# Nanobody swaps against an acyl carrier protein

The starting design is a 123-residue nanobody that sits against a largely helical face of its target, an acyl carrier protein from Desulfovibrionaceae.

Target sequence: MQQKTPEEFLQFLADVLMYDEAPLAMQEPFPALVFDSTGKLMLAAAVEQEYGFSLSLDDLVSCRTPGEVYELINKRA

Starting design: QVQLVESGGGLVQAGGSLRLSCAASGRTRYINAYGWFRQAPGKERESVAAINWNSGDTHYADSVKGRFTISRDNSKNTVYLQMNSLKPEDTAVYYCAAVPFPLPFVEGNVRYWGQGTQVTVSS

The predicted pose of the binder on its target:
């Protein structure tokens, strides 16, 4: 699976979470209502579809920023 | 953003047919399902029919089974609701709706709504 650039990854997150009120940033915390339990479920499902491996909600609970999710995904790729 | 544009509503006599269309545009890659809700005057909005975009699986409210058919045209990114054997109780505003992957098609998960199209079935 091809690794996304940071910019491509931020766009992937925005598409998956259906968030377009403001640009996401690698080093800024997710807006709270965007990355709640539902948002994490949506992201885990999209990652499995795009990358072919499973993330649990527990994997995502420790992530506060898009950058932390990006690193988690890259470790498992 | 995803935009949903409905068409095909109108006035029809009982026993007649109408076909509703819902054209989806924008960033639709992570939409799990499209479908229709309806709301009659003085009633709560209810689910009518849904189609899972990737699998093609369909679901219907009991009140419309056998009379309504939901379908899709992937090339036009469009969902259709064929409504046959219409009854006065089918009179309502019909709303196209979309839910994000992988959520089920229920009102609380709807992220995008169409503007609504009136269907009126006269006796």

Numbering runs sequentially along each chain, not by an antibody scheme. The nanobody's CDR1 loop lies over the target's F12, D15, V16, M18 and A46 and forms salt bridges to D15 and E50. CDR3 covers the target's M18 and a helical stretch containing T38, L41, M42 and A45. All structures here are predictions, and each effect comes from comparing modelled interfaces, with nothing measured.

## R111->M

The binder's R111, in CDR3, rests against the target's M18. What happens when methionine takes its place?

Predicted affinity is about unchanged. M111 touches both M18 and M42 of the target, while the binder's L103 loses contact with M42. A long, uncharged side chain apparently serves as well as arginine. The starting design stays.

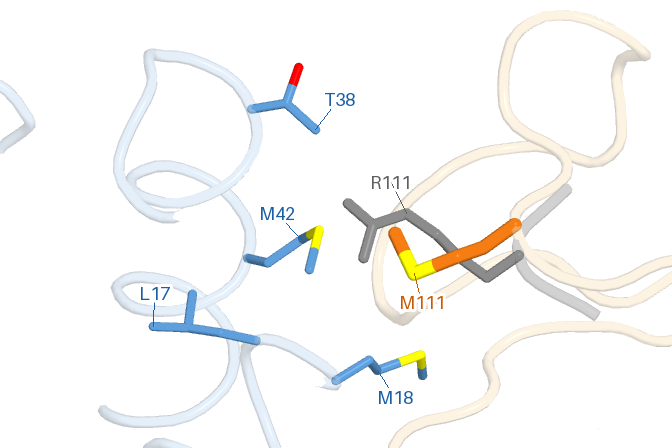
R111->M beside the target's L17, M18, T38 and M42, with the old side chain gray, the new one orange and target residues blue. Dashes in these pictures mark polar contacts in a single prediction; a bond that most other predictions lack is treated as absent in the text.

## L103->Q

L103, in CDR3, lies against the target's T38 and M42. How does a polar glutamine fare there?

The modelled interface deteriorates sharply, and no reliable binding arrangement emerges. An amide is probably a poor match for this largely nonpolar patch. Leucine stays.

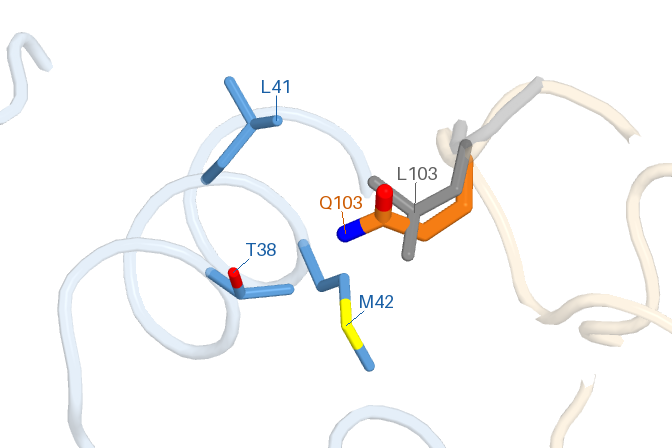
L103->Q laid onto the earlier pose, near the target's T38, L41 and M42.

## R29->G

R29, in CDR1, forms a salt bridge with the target's E50. What follows from removing its side chain?

The swap is predicted to be tolerated, with no real gain. G29 hardly reaches E50, and the nanobody shifts. Its R27 loses the salt bridge to the target's D15, but its Y30 and R111 gain hydrogen bonds to D15 and the A14 backbone, respectively, which may compensate. The starting design is kept.

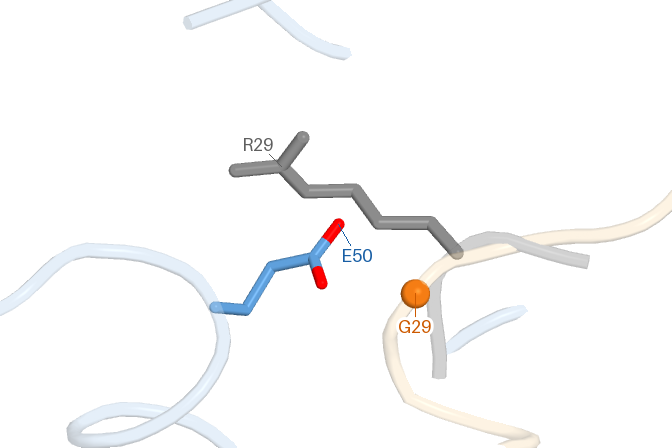
R29->G near the target's E50, with the old binder laid onto the new pose.

## L103->G

The binder's L103 covers the target's T38 and M42. What does glycine do in its place?

Predicted affinity falls steeply, and the candidate has no dependable placement. Glycine offers no side chain to bury and may also loosen the loop. It is set aside.

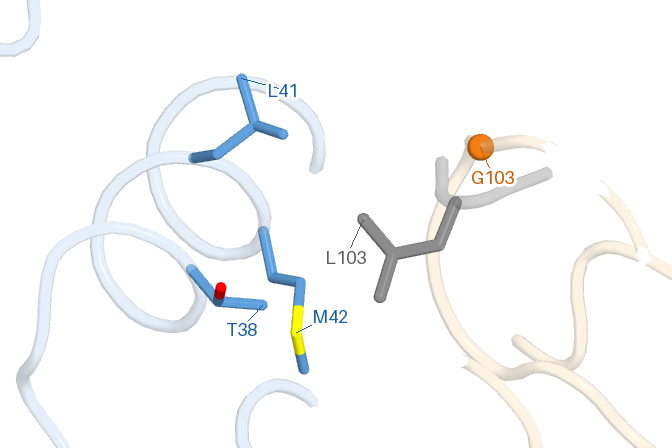
L103->G laid onto the earlier pose, beside the target's T38, L41 and M42.

## I31->V

I31, in CDR1, contacts the target's M18. What is the effect of valine, one carbon smaller?

The modelled interface deteriorates, and the docking becomes uncertain. The extra carbon of isoleucine may be needed to sit snugly against the methionine, so I31 remains.

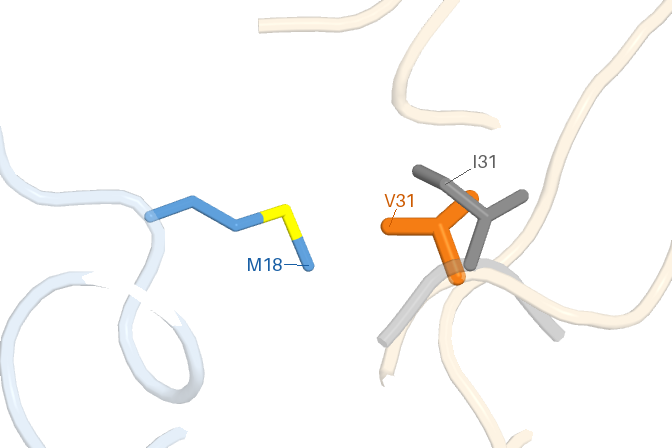
I31->V next to the target's M18.

## Y30->F

Y30, in CDR1, sits against the target's F12, D15, V16 and A46, and hydrogen bonds to E50. What happens without its hydroxyl?

Predicted affinity rises. F30 keeps the same packing partners and gives up the hydrogen bond. The ring seems to be what matters, and on this mostly nonpolar patch the hydroxyl may cost more to shield from water than its bond repays. This candidate becomes the best design so far.

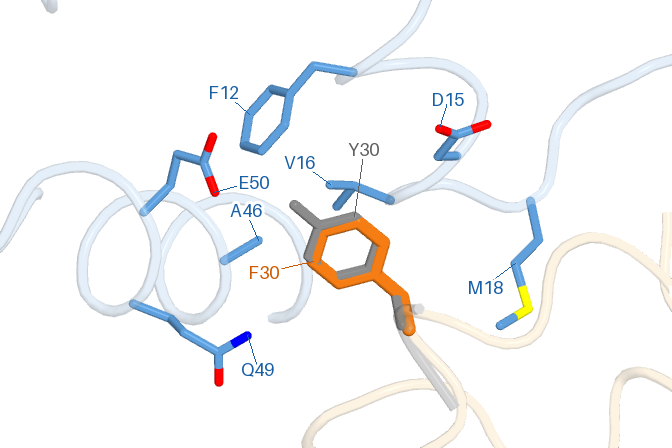
Y30->F among the target's F12, D15, V16, M18, A46, Q49 and E50.

## R27->Y

R27, in CDR1, makes a salt bridge with the target's D15. How does tyrosine compare?

The swap is predicted to be very damaging, leaving no trustworthy pose. A neutral, rigid ring cannot reproduce the charge pairing, which probably contributes. Arginine is retained.

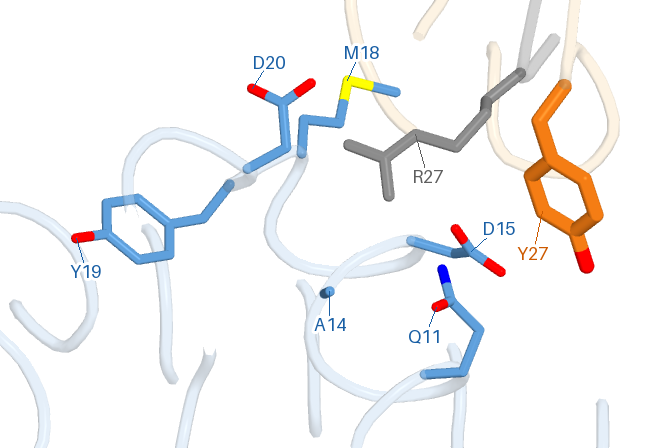
R27->Y near the target's Q11, A14, D15, M18, Y19 and D20.

## I31->A

The binder's I31 leans on the target's M18. What comes of an alanine here?

Predicted affinity falls. A31 only grazes M18, suggesting, as valine did, that this position needs reach. The swap is dropped.

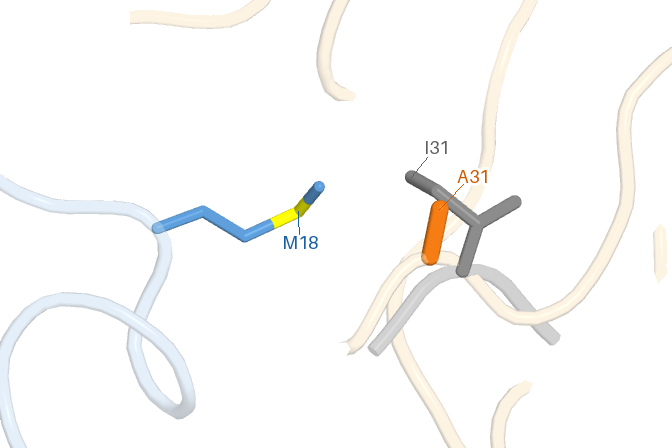
I31->A beside the target's M18.

## F30->L

The binder's F30 lies across the target's F12, D15, V16 and A46. How does leucine, nonpolar but not aromatic, perform?

The modelled interface deteriorates badly, with no convincing placement on the target. Hydrophobicity alone seems insufficient: the site probably wants the broad, flat face of a ring. F30 stays.

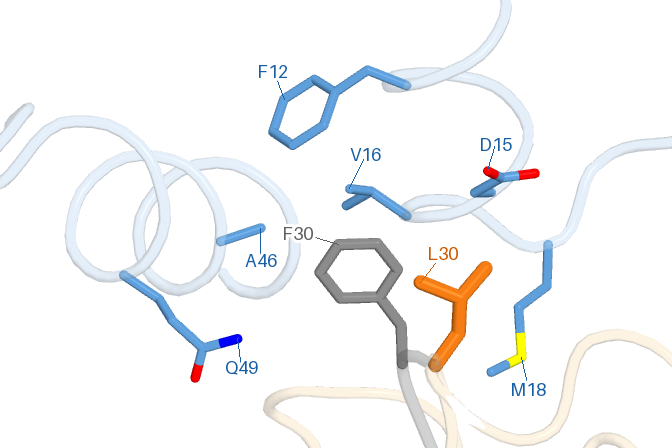
F30->L laid onto the earlier pose, among the target's F12, D15, V16, M18, A46 and Q49.

## F30->W

The binder's F30 meets the target's F12, D15, V16 and A46 with a single ring. What does the double ring of tryptophan do?

The modelled interface improves. W30 holds those contacts and extends to the target's Q49, while the binder's F101 now also touches A46. The larger aromatic surface likely fills the site more completely. W30 is carried forward in the best design so far.

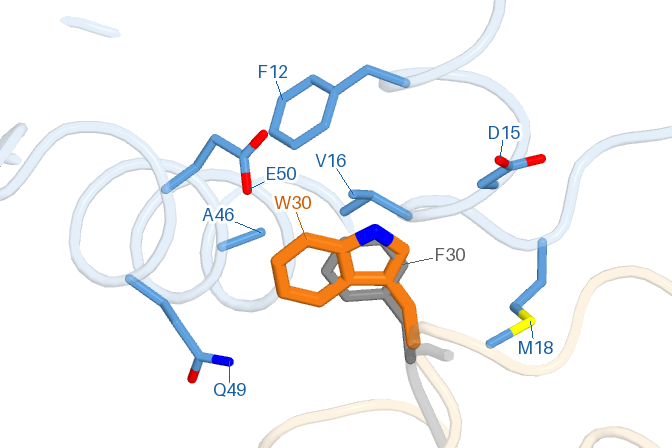
F30->W with the target's F12, D15, V16, M18, A46, Q49 and E50.

## F101->R

F101, in CDR3, rests on the target's A45 and A46. How does arginine fare in that spot?

Predicted affinity falls a long way. R101 hydrogen bonds to the target's Q49 but no longer covers the alanines, and the binder's L103 comes away from M42. The polar bond apparently cannot replace the nonpolar packing. Phenylalanine remains.

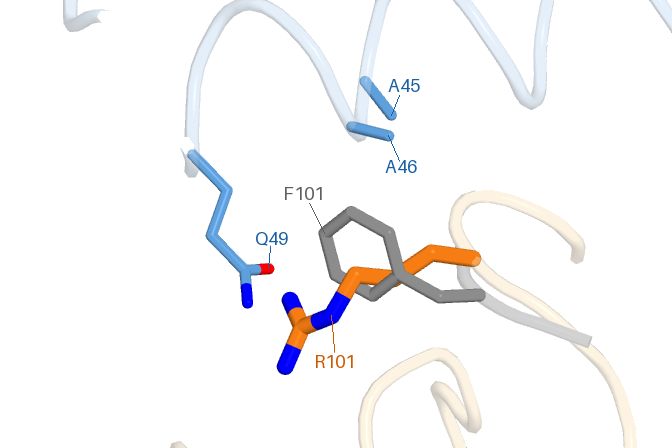
F101->R near the target's A45, A46 and Q49.

## L103->V

In the best design so far, L103 presses against the target's M42. What happens with valine?

The swap is predicted to be damaging. V103 just brushes the target's T38 and L41, and the binder's F101 loses A46. Valine has suitable chemistry but seems too short, and it is not adopted.

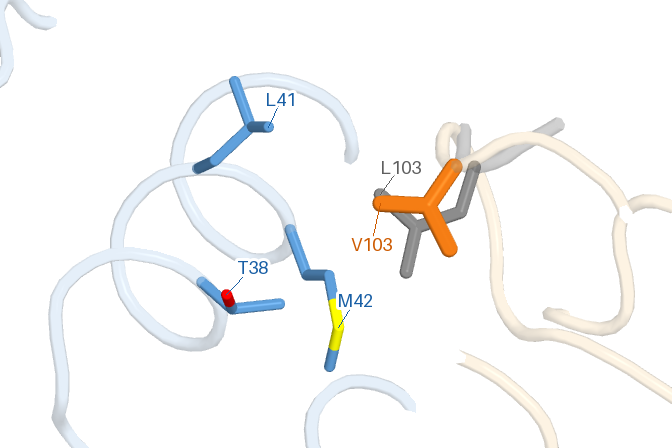
L103->V beside the target's T38, L41 and M42.

## I31->T

The binder's I31 offers the target's M18 a branched hydrocarbon. What changes with threonine, branched but polar?

The modelled interface deteriorates. T31 still contacts M18, but the binder's R27 loses its salt bridge to D15, and its R29 comes close to the target's like-charged K4. A smaller side chain may let CDR1 settle less favorably. I31 is kept.

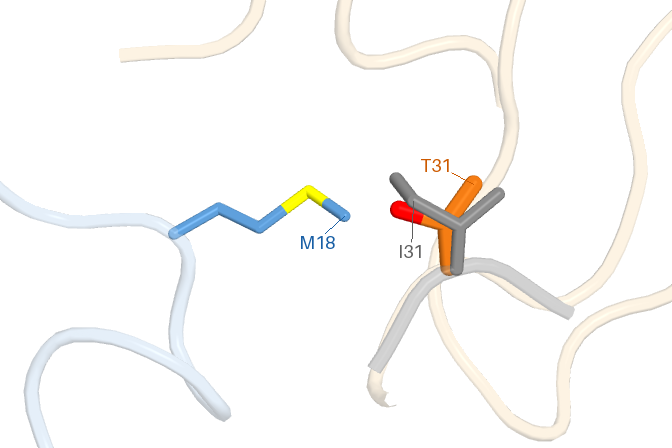
I31->T against the target's M18.

## P102->S

P102, in CDR3, nestles against the target's L41, M42 and A45. What does serine do here?

Predicted affinity falls drastically, and the nanobody's position becomes unreliable. Proline supplies both a nonpolar ring and a stiff backbone, and losing either could be responsible. It stays.

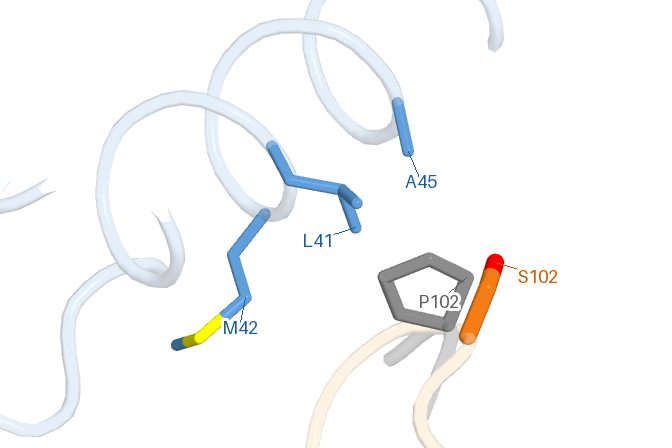
P102->S laid onto the earlier pose, near the target's L41, M42 and A45.

## F101->W

The binder's F101 spans the target's A45 and A46. How does tryptophan compare?

This swap is predicted to be severely damaging. W101 keeps A45 but loses A46. The larger ring may not seat properly on the helix, though that lost contact hardly explains so large an effect. F101 is retained.

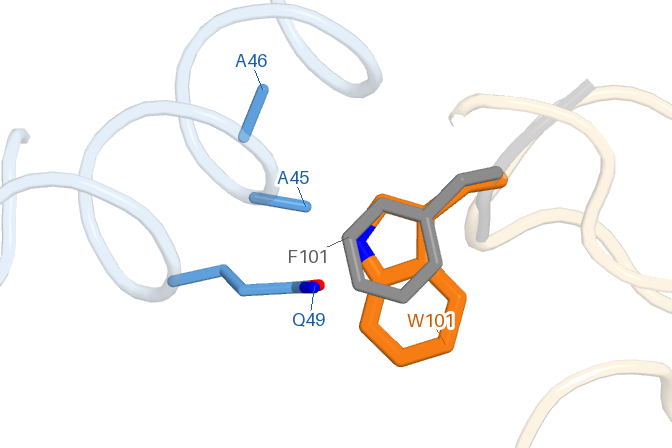
F101->W beside the target's A45, A46 and Q49.

## W53->K

W53, in CDR2, has no persistent contact with the target. What results from putting lysine there?

The swap is predicted to be advantageous. K53 makes no lasting contact either, so contacts do not explain the gain. Added positive charge might suit this acidic target, but that is conjecture. The best design so far now carries both W30 and K53.

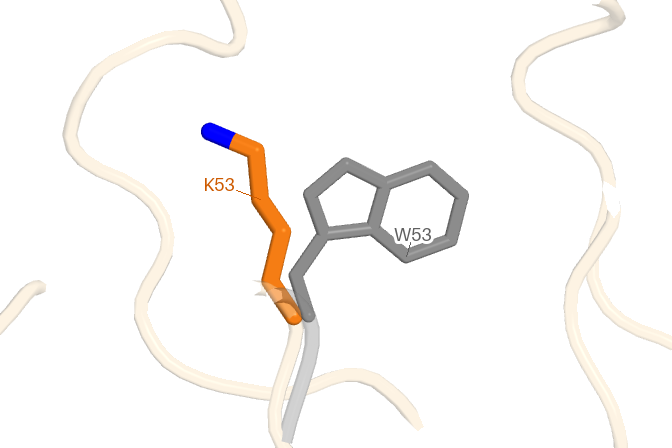
W53->K, with no target residue close enough to be drawn.

## R27->T

The binder's R27 now lies along the target's Q11 and D15, forming a salt bridge with the latter. What is the effect of threonine?

Predicted affinity falls. T27 scarcely reaches D15, and the binder's framework residue Q1 loses a backbone hydrogen bond to the target's D20. Together with tyrosine, this suggests a preference for a long, positive side chain. R27 stays.

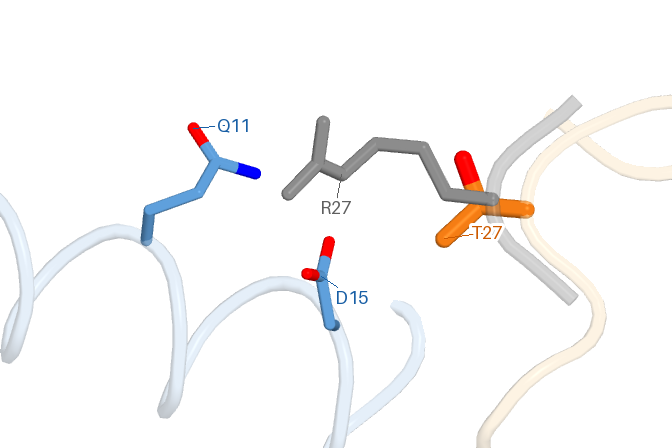
R27->T near the target's Q11 and D15.

## L103->F

The binder's L103 touches the target's T38 and M42. How does phenylalanine do there?

The modelled interface deteriorates. F103 adds the target's L41 to those contacts, but the binder's P102 loses L41 and its R27 loses Q11. The ring may displace its neighbor instead of adding useful packing. Leucine is kept.

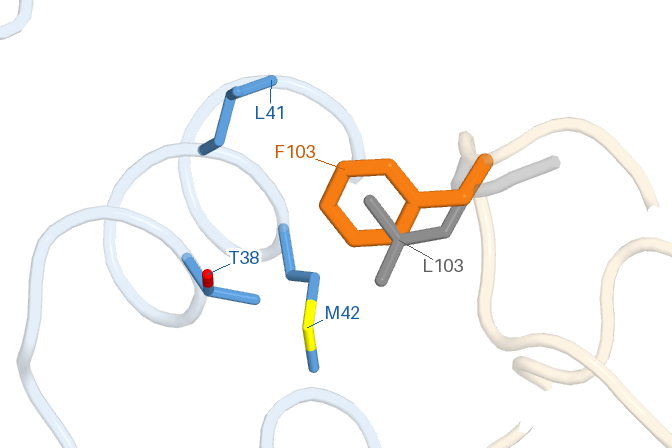
L103->F with the target's T38, L41 and M42.

## R111->E

The binder's R111 now rests on the target's M18 and M42 and hydrogen bonds to the L17 backbone. What happens when glutamate reverses its charge?

The swap is predicted to be highly damaging, and no credible pose results. Since neutral methionine was tolerated earlier, losing the positive charge is probably not the main cause. More likely, a shorter, negative side chain suits neither the methionines nor the acidic target. R111 remains.

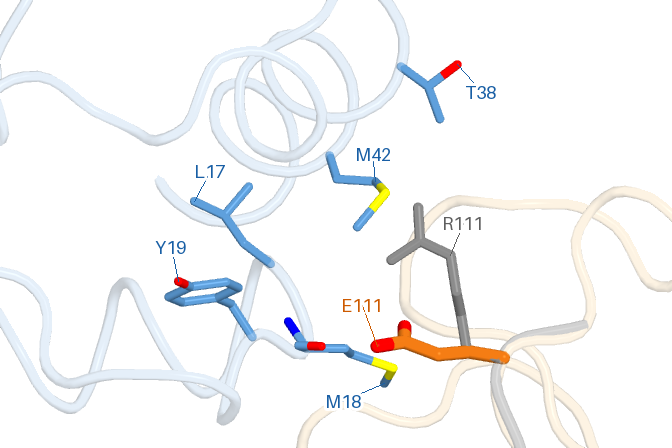
R111->E laid onto the earlier pose, near the target's L17, M18, Y19, T38 and M42.

## The resulting design

The best design overall carries Y30->W, reached by way of phenylalanine, and W53->K. Its modelled interface improves greatly on the start and is predicted with confidence.

Final design: QVQLVESGGGLVQAGGSLRLSCAASGRTRWINAYGWFRQAPGKERESVAAINKNSGDTHYADSVKGRFTISRDNSKNTVYLQMNSLKPEDTAVYYCAAVPFPLPFVEGNVRYWGQGTQVTVSS

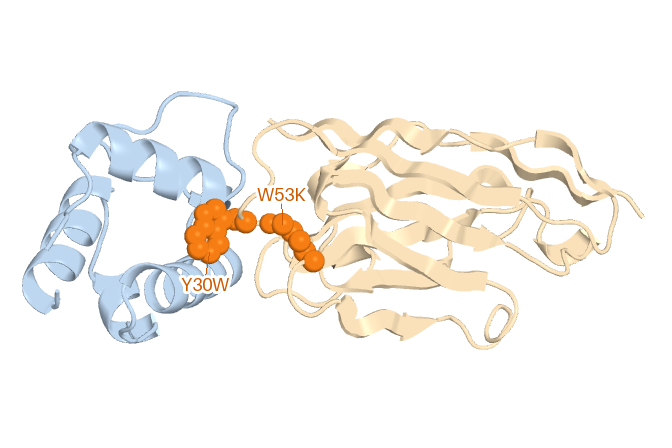
The whole final complex, with the target pale blue, the binder pale orange and side chains that differ from the start as orange spheres.

## What this target wants

The predictions favor closely fitted nonpolar packing from CDR1 and CDR3. Binder position 30 wants a large aromatic over the target's F12, V16 and A46, with tryptophan the best of those tried. Isoleucine at 31 suits the target's M18. Along the target's helix from T38 to A46, the binder's F101, P102 and L103 outperform every replacement tested.

Around that core, the predictions favor arginine at binder position 27, facing the target's D15, and a long side chain at 111, either arginine or methionine. The salt bridge from binder position 29 appears dispensable, and lysine is preferred to tryptophan at 53 for unclear reasons.

They argue against polar side chains at binder positions 101 to 103, smaller ones at 30, 31 or 103, extra bulk at 101 or 103, and negative charge at 111.